Client: Which surface of the target does the binder cover?

Consultant: A helical stretch at the C-terminal end of the sequence, where hydrophobic side chains lie among lysines. The target is 2-nonaprenyl-3-methyl-6-methoxy-1,4-benzoquinol hydroxylase from Alphaproteobacteria, possibly just one domain of it. Every structure, and every gain, loss or tie, is computed rather than measured.

Client: Here is the target: MQDKNKNKIQEMIRVNHAGEFGAQKIYNAQIKYSKNERLKKKLKNIADEELVHLNYFEKEMIATRTRPTLMRPIWDFGGSLLGAITSFMGENYVHACTEAVEEVIVEHYKQQILYLKKNKLNKEFRLKIKKFCDDEDNHKKYAESNLVDSDFKVNLFKEFTRNLTKAAIKISKKI

And here is the starting design, a 65-residue minibinder: NKDENLTPDERELKSLLIKVDTTGIMLLTIALKDAIKKGASKRRIDFIQRLIEITTDALIYVQNL

Predicted structure:
């Protein structure tokens, strides 16, 4: 196996674990602070599905001896803070947060799938990433369909959240 | 020009962080105006102003990388 390909797979596992870890922190904070019981139940269902993703990447980190990102405390605090703030801003911002984060994650997974396919690498891993990408896309679409009012403030928040998520992913790849 | 000393990946990250800080300041400014209009406490208004100051300092730092 080429060392470049092994390093790239470990980078993918590390960054994917970081993103799934951060998503759990966002959802857990939203569940904790939201006053809407119907929303909390839906958020818990989404979080449980994505916990399966997190557990898979944790197992892959052990199996491949991949270190976690050094940014894990930032994902912990930042995810929890983002989740709490959006819950206090209202249900529309909870959905806006989910849509923005999941959009970035879906694109991120698509790039990994393309790379793995083009290089004929790790078919089983690629198929898992595809399954998780579909799950994240469904969560994005759910959030998108539940956005009632997408005014300037909501759109500005989505742009902030997309760029924040992209930056966090880019840093997590390197450290 | 400091941008010439950055790798393409570093330039992209700098751009993302600038966008995060600028959109963050805009959101906080909107929140501040809304809080003042609604007669929020001095404590809440001061807190939002402090967050704007911190985010502005972060933006200035990133711009000078």
């Amino acid at each position: 196996m080429q060392d470049k390909n092994k390093n790239k797979i470990q980078e993918m596992i590390r960054v994917n674990h970081a993103g799934e870890f951060g998503a759990q922190k966002i959802y857990n904070a939203q569940i904790k602070y939201s006053k809407n019981e119907r929303l909390k139940k839906k958020l818990k269902n989404i979080a449980d599905e994505e916990l399966v993703h997190l557990n898979y990447f944790e197992k892959e980190m052990i199996a491949t001896r991949t270190r976690p990102t050094l940014m894990r405390p930032i994902w912990d605090f930042g995810g929890s803070l983002l989740g709490a703030i959006t819950s206090f801003m209202g249900e529309n911002y909870v959905h806006a947060c989910t849509e923005a984060v999941e959009e970035v994650i879906v694109e991120h997974y698509k790039q990994q799938i393309l790379y793995l396919k083009k290089n004929k690498l790790n078919k089983e891993f690629r198929l898992k990433i595809k399954k998780f990408c579909d799950d994240e896309d469904n969560h994005k679409k759910y959030a998108e369909s539940n956005l009632v009012d997408s005014d300037f403030k909501v759109n500005l928040f989505k742009e902030f959240t997309r760029n924040l998520t992209k930056a966090a992913i880019k840093i997590s790849k390197k450290i | 020009n400091k941008d010439e000393n950055l790798t393409p990946d570093e330039r992209e990250l700098k751009s993302l962080l600038i966008k995060v800080d600028t959109t963050g300041i805009m959101l906080l400014t909107i929140a501040l105006k809304d809080a003042i209009k609604k007669g929020a406490s001095k404590r809440r208004i001061d807190f939002i102003q402090r967050l704007i100051e911190i985010t502005t300092d972060a933006l200035i730092y990133v711009q000078n990388l």

How do they meet?

Consultant: The binder's first helix lies along target residues K153 to K174. Any residue we number above 150 is the target's, and the rest are the binder's. Each variant is built on and compared with the baseline, the best design so far.

Client: L16 rests against N163, K166 and A167. Is the L16G variant worth pursuing for binding?

Consultant: No, it is predicted to bind far worse, with no reliable placement on the target. Glycine removes the side chain covering that patch and probably loosens the helix too.

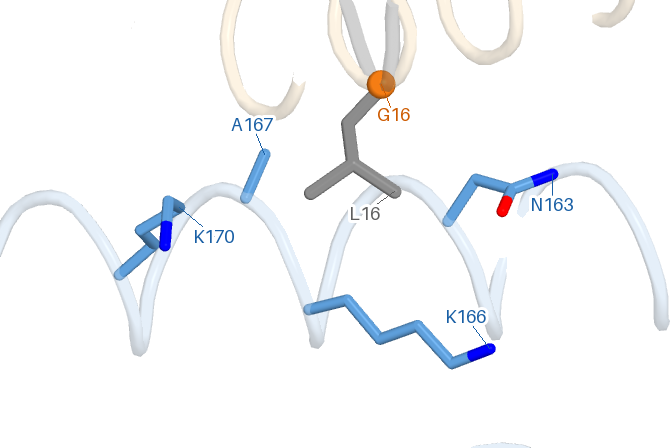
L16G overlaid on the earlier pose near N163, K166, A167 and K170, with the old side chain gray, the new residue orange and target residues blue. Here and below, any dashes link polar atoms that lie close in one sampled model; the text goes by what most predictions agree on, which may be fewer bonds.

Client: L17 only grazes A167. Does L17M cost us anything in binding?

Consultant: No cost; predicted binding holds, and we keep the baseline. Methionine grazes A167 too, so one hydrophobic side chain seems to stand in for another at this edge.

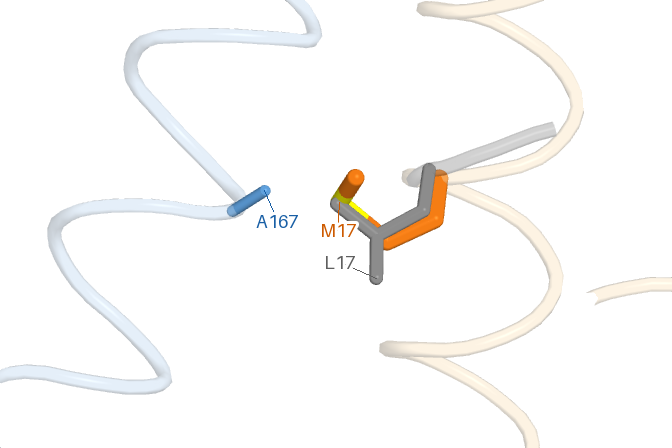
L17M beside target A167.

Client: G24 makes slight contact with F160. Would G24A strengthen the grip?

Consultant: No, modelled binding stays roughly where it was. The added methyl group settles against F160, but apparently adds too little to matter, and G24 stays.

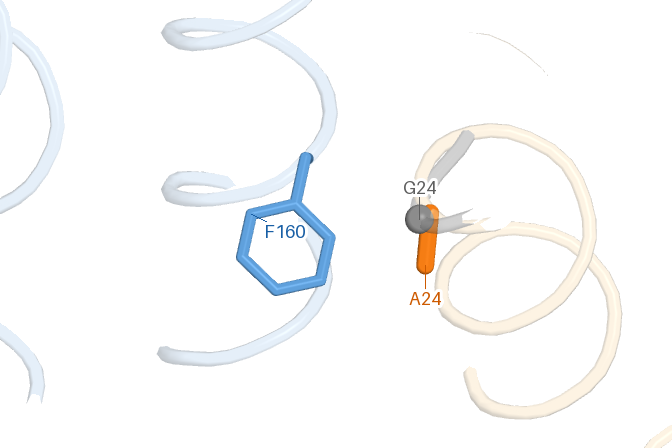
G24A beside target F160.

Client: V20 sits against F160, N163 and L164. Good or bad for binding: V20H?

Consultant: Bad, by a wide predicted margin, and no convincing complex forms. A larger, polar ring probably suits the greasy surface of F160 and L164 poorly.

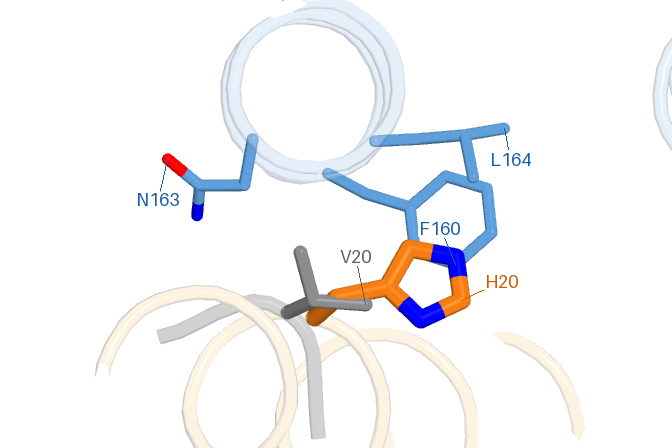
V20H with target F160, N163 and L164.

Client: Back to L16, over N163, K166 and A167. Please excuse the basic question, but what does L16D do to affinity?

Consultant: It sharply reduces predicted affinity and leaves the binder's position uncertain. Aspartate might seem a partner for K166, but this spot appears to need leucine's nonpolar bulk more than a charge.

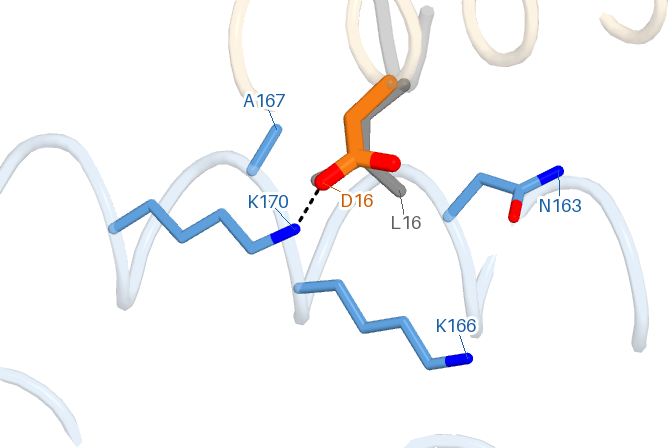
L16D with target N163, K166, A167 and K170.

Client: E12 lies against K170 and forms a salt bridge with it. Is E12W worth pursuing?

Consultant: No, it is expected to bind much worse, with no dependable pose. Tryptophan offers more surface but cannot pair with the lysine's charge, which is the likely problem.

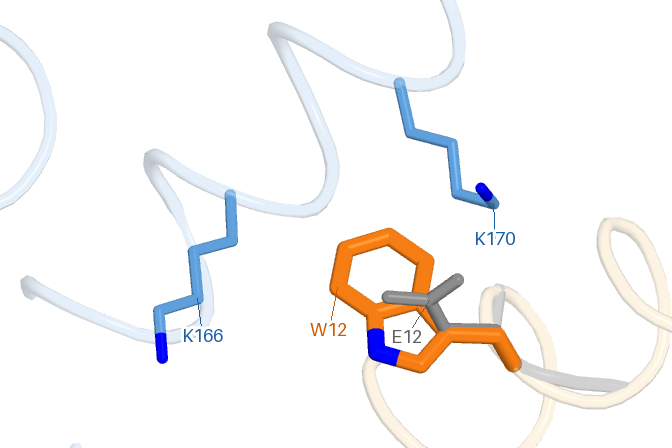
E12W overlaid on the earlier pose near target K166 and K170.

Client: L16 covers N163, K166 and A167, while V20 meets F160, N163 and L164. Do L16W and V20M together cost us anything?

Consultant: Yes, much of the predicted binding is lost, along with any clear docking position. Both side chains grow and may crowd the helices apart, though either could be responsible.

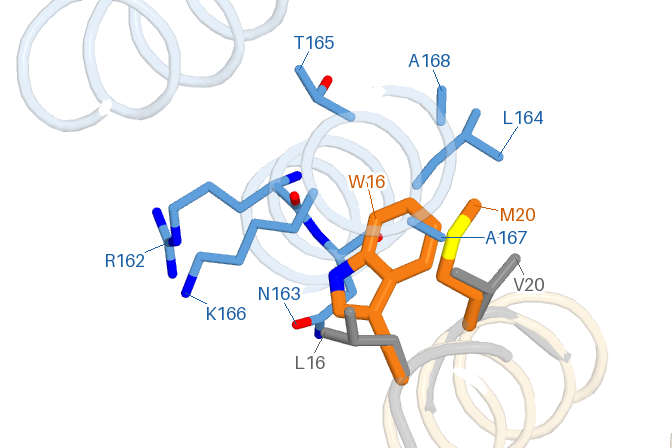
L16W and V20M overlaid on the earlier pose along target R162 to A168.

Client: Take E12 and its salt bridge to K170 again. Would E12Q strengthen the grip?

Consultant: No, it greatly weakens the modelled grip, and the binder finds no secure placement. Glutamine has nearly glutamate's shape without its charge. Together with E12W, that points to the negative charge as what counts here.

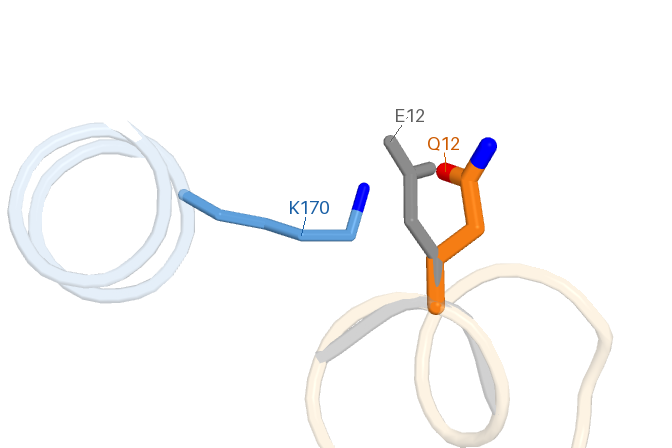
E12Q overlaid on the earlier pose near target K170.

Client: Good or bad for binding: L17K, at the leucine that brushes A167?

Consultant: Bad, as predicted binding falls. The binder shifts to another pose, and K17 makes no lasting target contact. Since methionine is tolerated, the position may prefer a nonpolar residue, but so faint a contact does not really explain the loss.

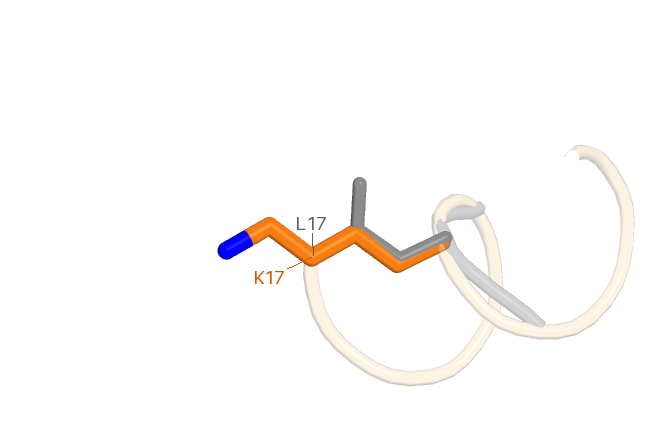
L17K with the old binder overlaid on the new pose, and no target residue near enough to draw.

Client: D9 touches K170 and K174 and forms salt bridges with both. What does D9P do to affinity?

Consultant: It reduces computed affinity steeply. Proline only skims K170, and the salt bridges are gone. The lost charge is a plausible cause, though proline may also alter the start of the helix.

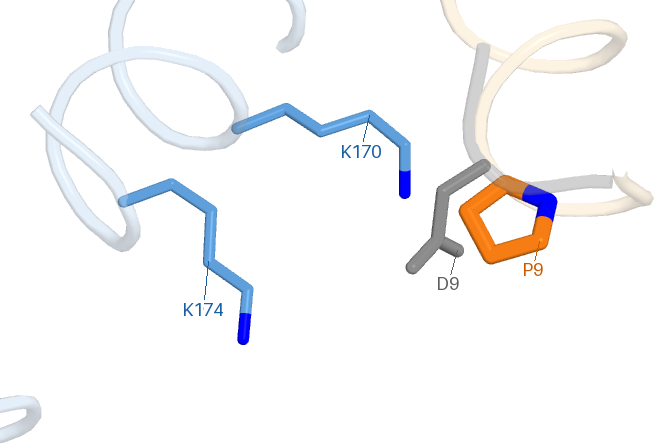
D9P with target K170 and K174.

Client: K19 leans on N163, and T23 on L156, E159 and F160. Is the variant with K19N and T23L worth pursuing?

Consultant: No, it is predicted to bind far worse and has no trustworthy pose. Asparagine shortens the reach toward N163, and leucine removes a hydroxyl near E159. We cannot separate their effects.

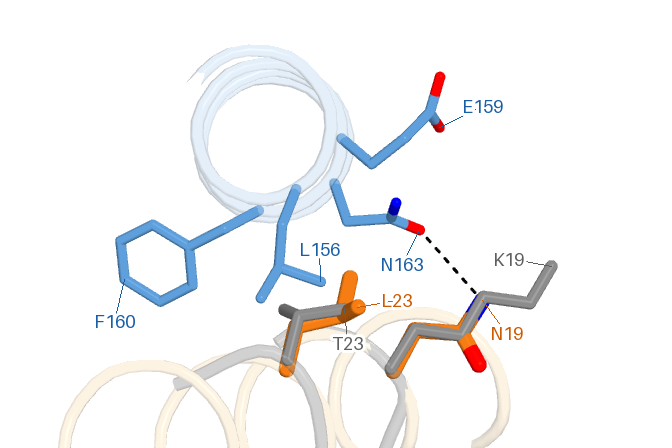
K19N and T23L with target L156, E159, F160 and N163.

Client: L6, in a loop, has no persistent target contact, and I30 touches K153. Do L6M and I30F cost us anything?

Consultant: No, the pair gains predicted binding and becomes the baseline. M6 still makes no regular contact, while F30 lies against F152, K153 and L156. The ring's wider hydrophobic coverage is the likelier explanation, but neither mutation is tested alone.

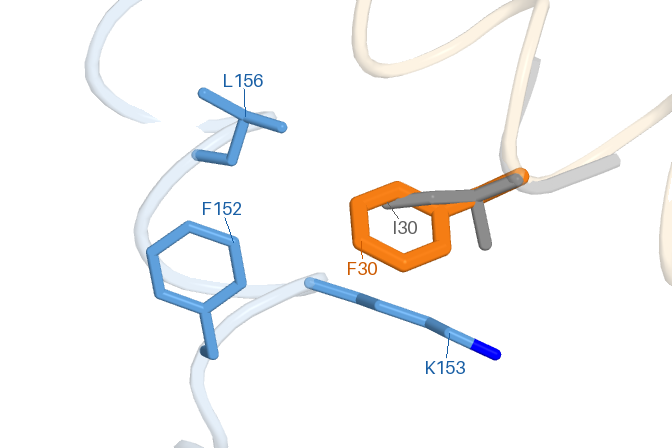
I30F with target F152, K153 and L156.

Client: On that baseline, K19 still leans on N163. Would K19G strengthen the grip?

Consultant: No, the predicted grip is much weaker and the pose becomes unreliable. Lysine's long side chain may help cover N163, and glycine in mid-helix probably adds unwanted flexibility.

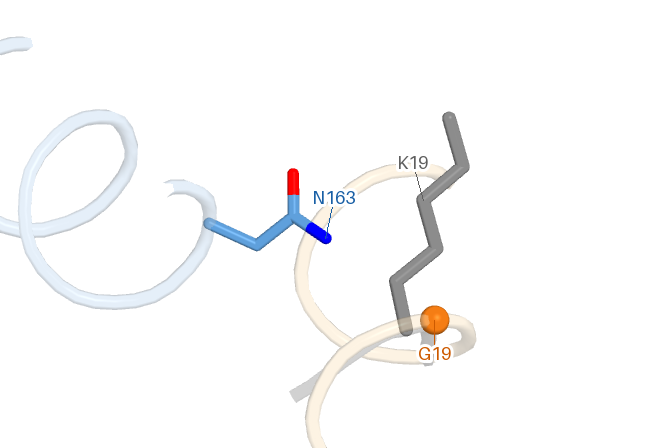
K19G overlaid on the earlier pose near target N163.

Client: L27 meets L156, F157 and F160, and F30 meets F152, K153 and L156. Good or bad: L27G with F30L?

Consultant: Very bad in the prediction, with no well-defined complex. Both mutations take material away from the same hydrophobic patch, which probably undoes the packing, though their shares are unknown.

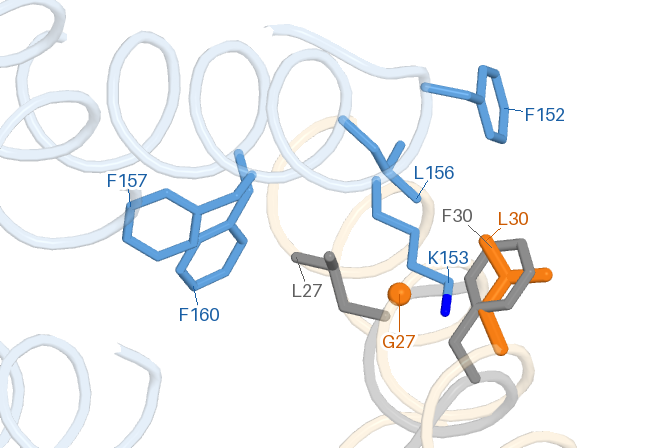
L27G and F30L with target F152, K153, L156, F157 and F160.

Client: L13 sits on A167, K170 and I171, next to L16 on N163, K166 and A167. What do L13I and L16K do to affinity?

Consultant: They cut expected affinity heavily, and the binder has no settled position. K16 would put positive charge near K166, while isoleucine changes the shape offered to I171. The loss fits the other L16 variants, but either mutation could contribute.

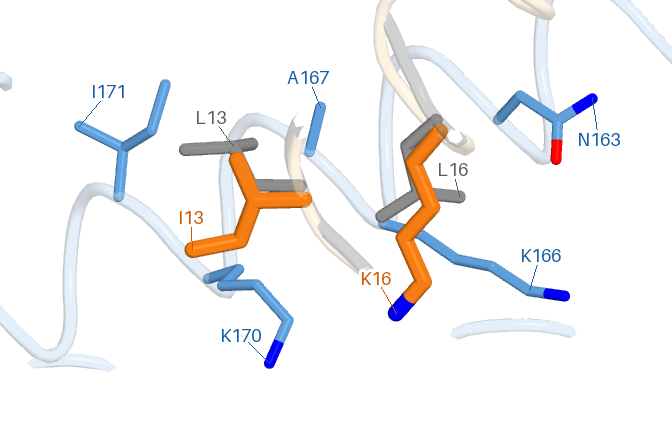
L13I and L16K overlaid on the earlier pose near target N163, K166, A167, K170 and I171.

Client: Is L13R worth pursuing, replacing just the leucine on A167, K170 and I171?

Consultant: No, modelled binding is far worse. The binder adopts a different pose in which R13 has no sustained target contact. Arginine probably suits neither the nonpolar A167 and I171 nor the like charge of K170.

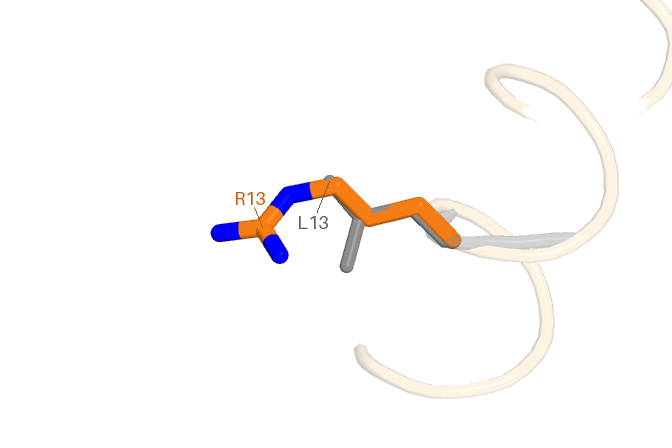
L13R with the old binder overlaid on the new pose, and no target residue near enough to draw.

Client: T23 contacts L156, E159 and F160. Does T23Q cost us anything?

Consultant: No, it gains predicted binding and joins M6 and F30 in the baseline. Glutamine keeps those contacts and adds a hydrogen bond to N163. Its longer stem seems to preserve the packing while carrying an amide to a polar partner, something the leucine in the earlier pair cannot offer.

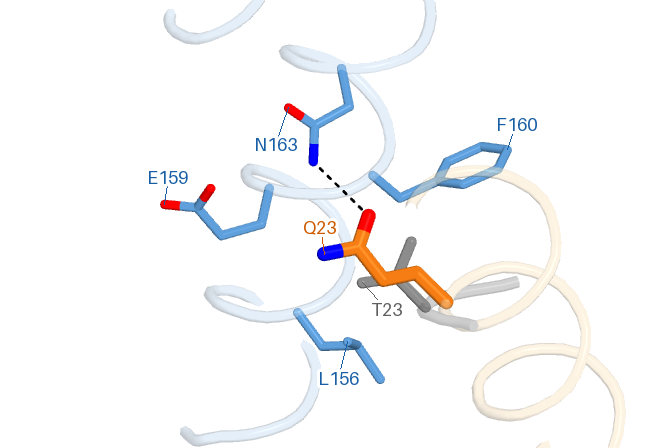
T23Q with target L156, E159, F160 and N163.

Client: V20 rests on F160, N163 and L164, and G24 just reaches F160. Would V20I with G24A strengthen the grip?

Consultant: No, computed binding stays about level, so the baseline stands. I20 meets the same residues as valine, and A24 again nestles against F160. The extra carbon seems to fit without adding much.

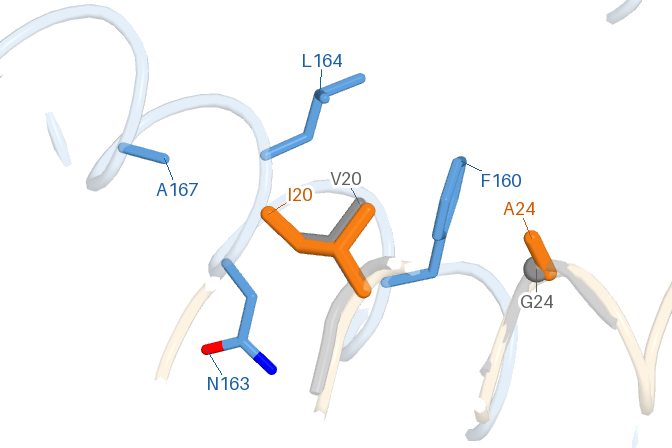
V20I and G24A with target F160, N163, L164 and A167.

Client: Good or bad: V20I alone, against F160, N163 and L164?

Consultant: Neither; predicted binding is about the same, and V20 stays. Isoleucine keeps the same partners. It is nonpolar and branches close to the backbone like valine, which may be why it is tolerated where histidine is not.

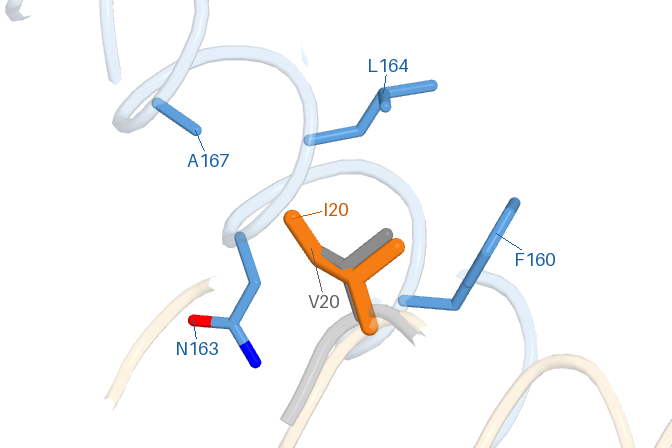
V20I with target F160, N163, L164 and A167.

Client: Which design comes out best overall?

Consultant: The one carrying L6M, T23Q and I30F, which is predicted to bind better than the start and has a confidently modelled interface. Its sequence is: NKDENMTPDERELKSLLIKVDTQGIMLLTFALKDAIKKGASKRRIDFIQRLIEITTDALIYVQNL

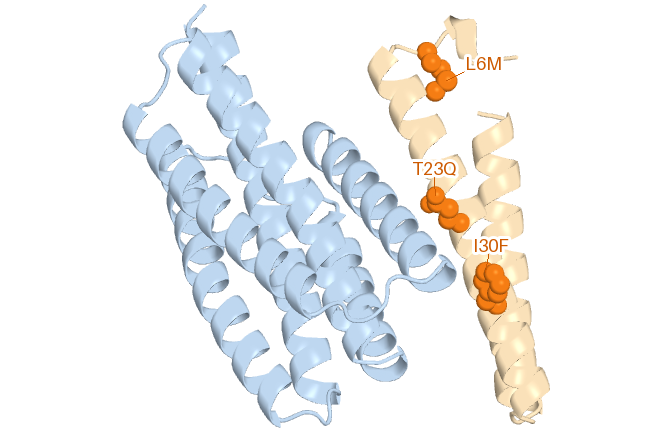
The whole final complex, with the target pale blue, the binder pale orange and the side chains that differ from the start as orange spheres.

Client: So what does this target want from a binder?

Consultant: The predictions favor a helix with an acidic end and a hydrophobic stripe. D9 and E12 both pair with the target's K170 in the final model, so keep their negative charge. Leucines at 13 and 16 cover the region around A167, and valine or isoleucine at 20 fits F160 and L164.

For the polar N163, the predictions favor keeping K19 and placing glutamine at 23 to form a hydrogen bond. Farther along, M26, L27 and F30 cover the patch around L156. An aromatic ring at 30 looks useful, although its evidence comes from paired mutations, and M26 is never varied. There is some freedom at 17, for leucine or methionine, and at 24, for glycine or alanine.

Avoid neutralizing 12, proline at 9, glycine at 16 or 19, histidine at 20, and the charged residues tried at 13, 16 and 17. The paired variants also caution against much bulkier side chains at 16 and 20, or smaller ones at 27 and 30.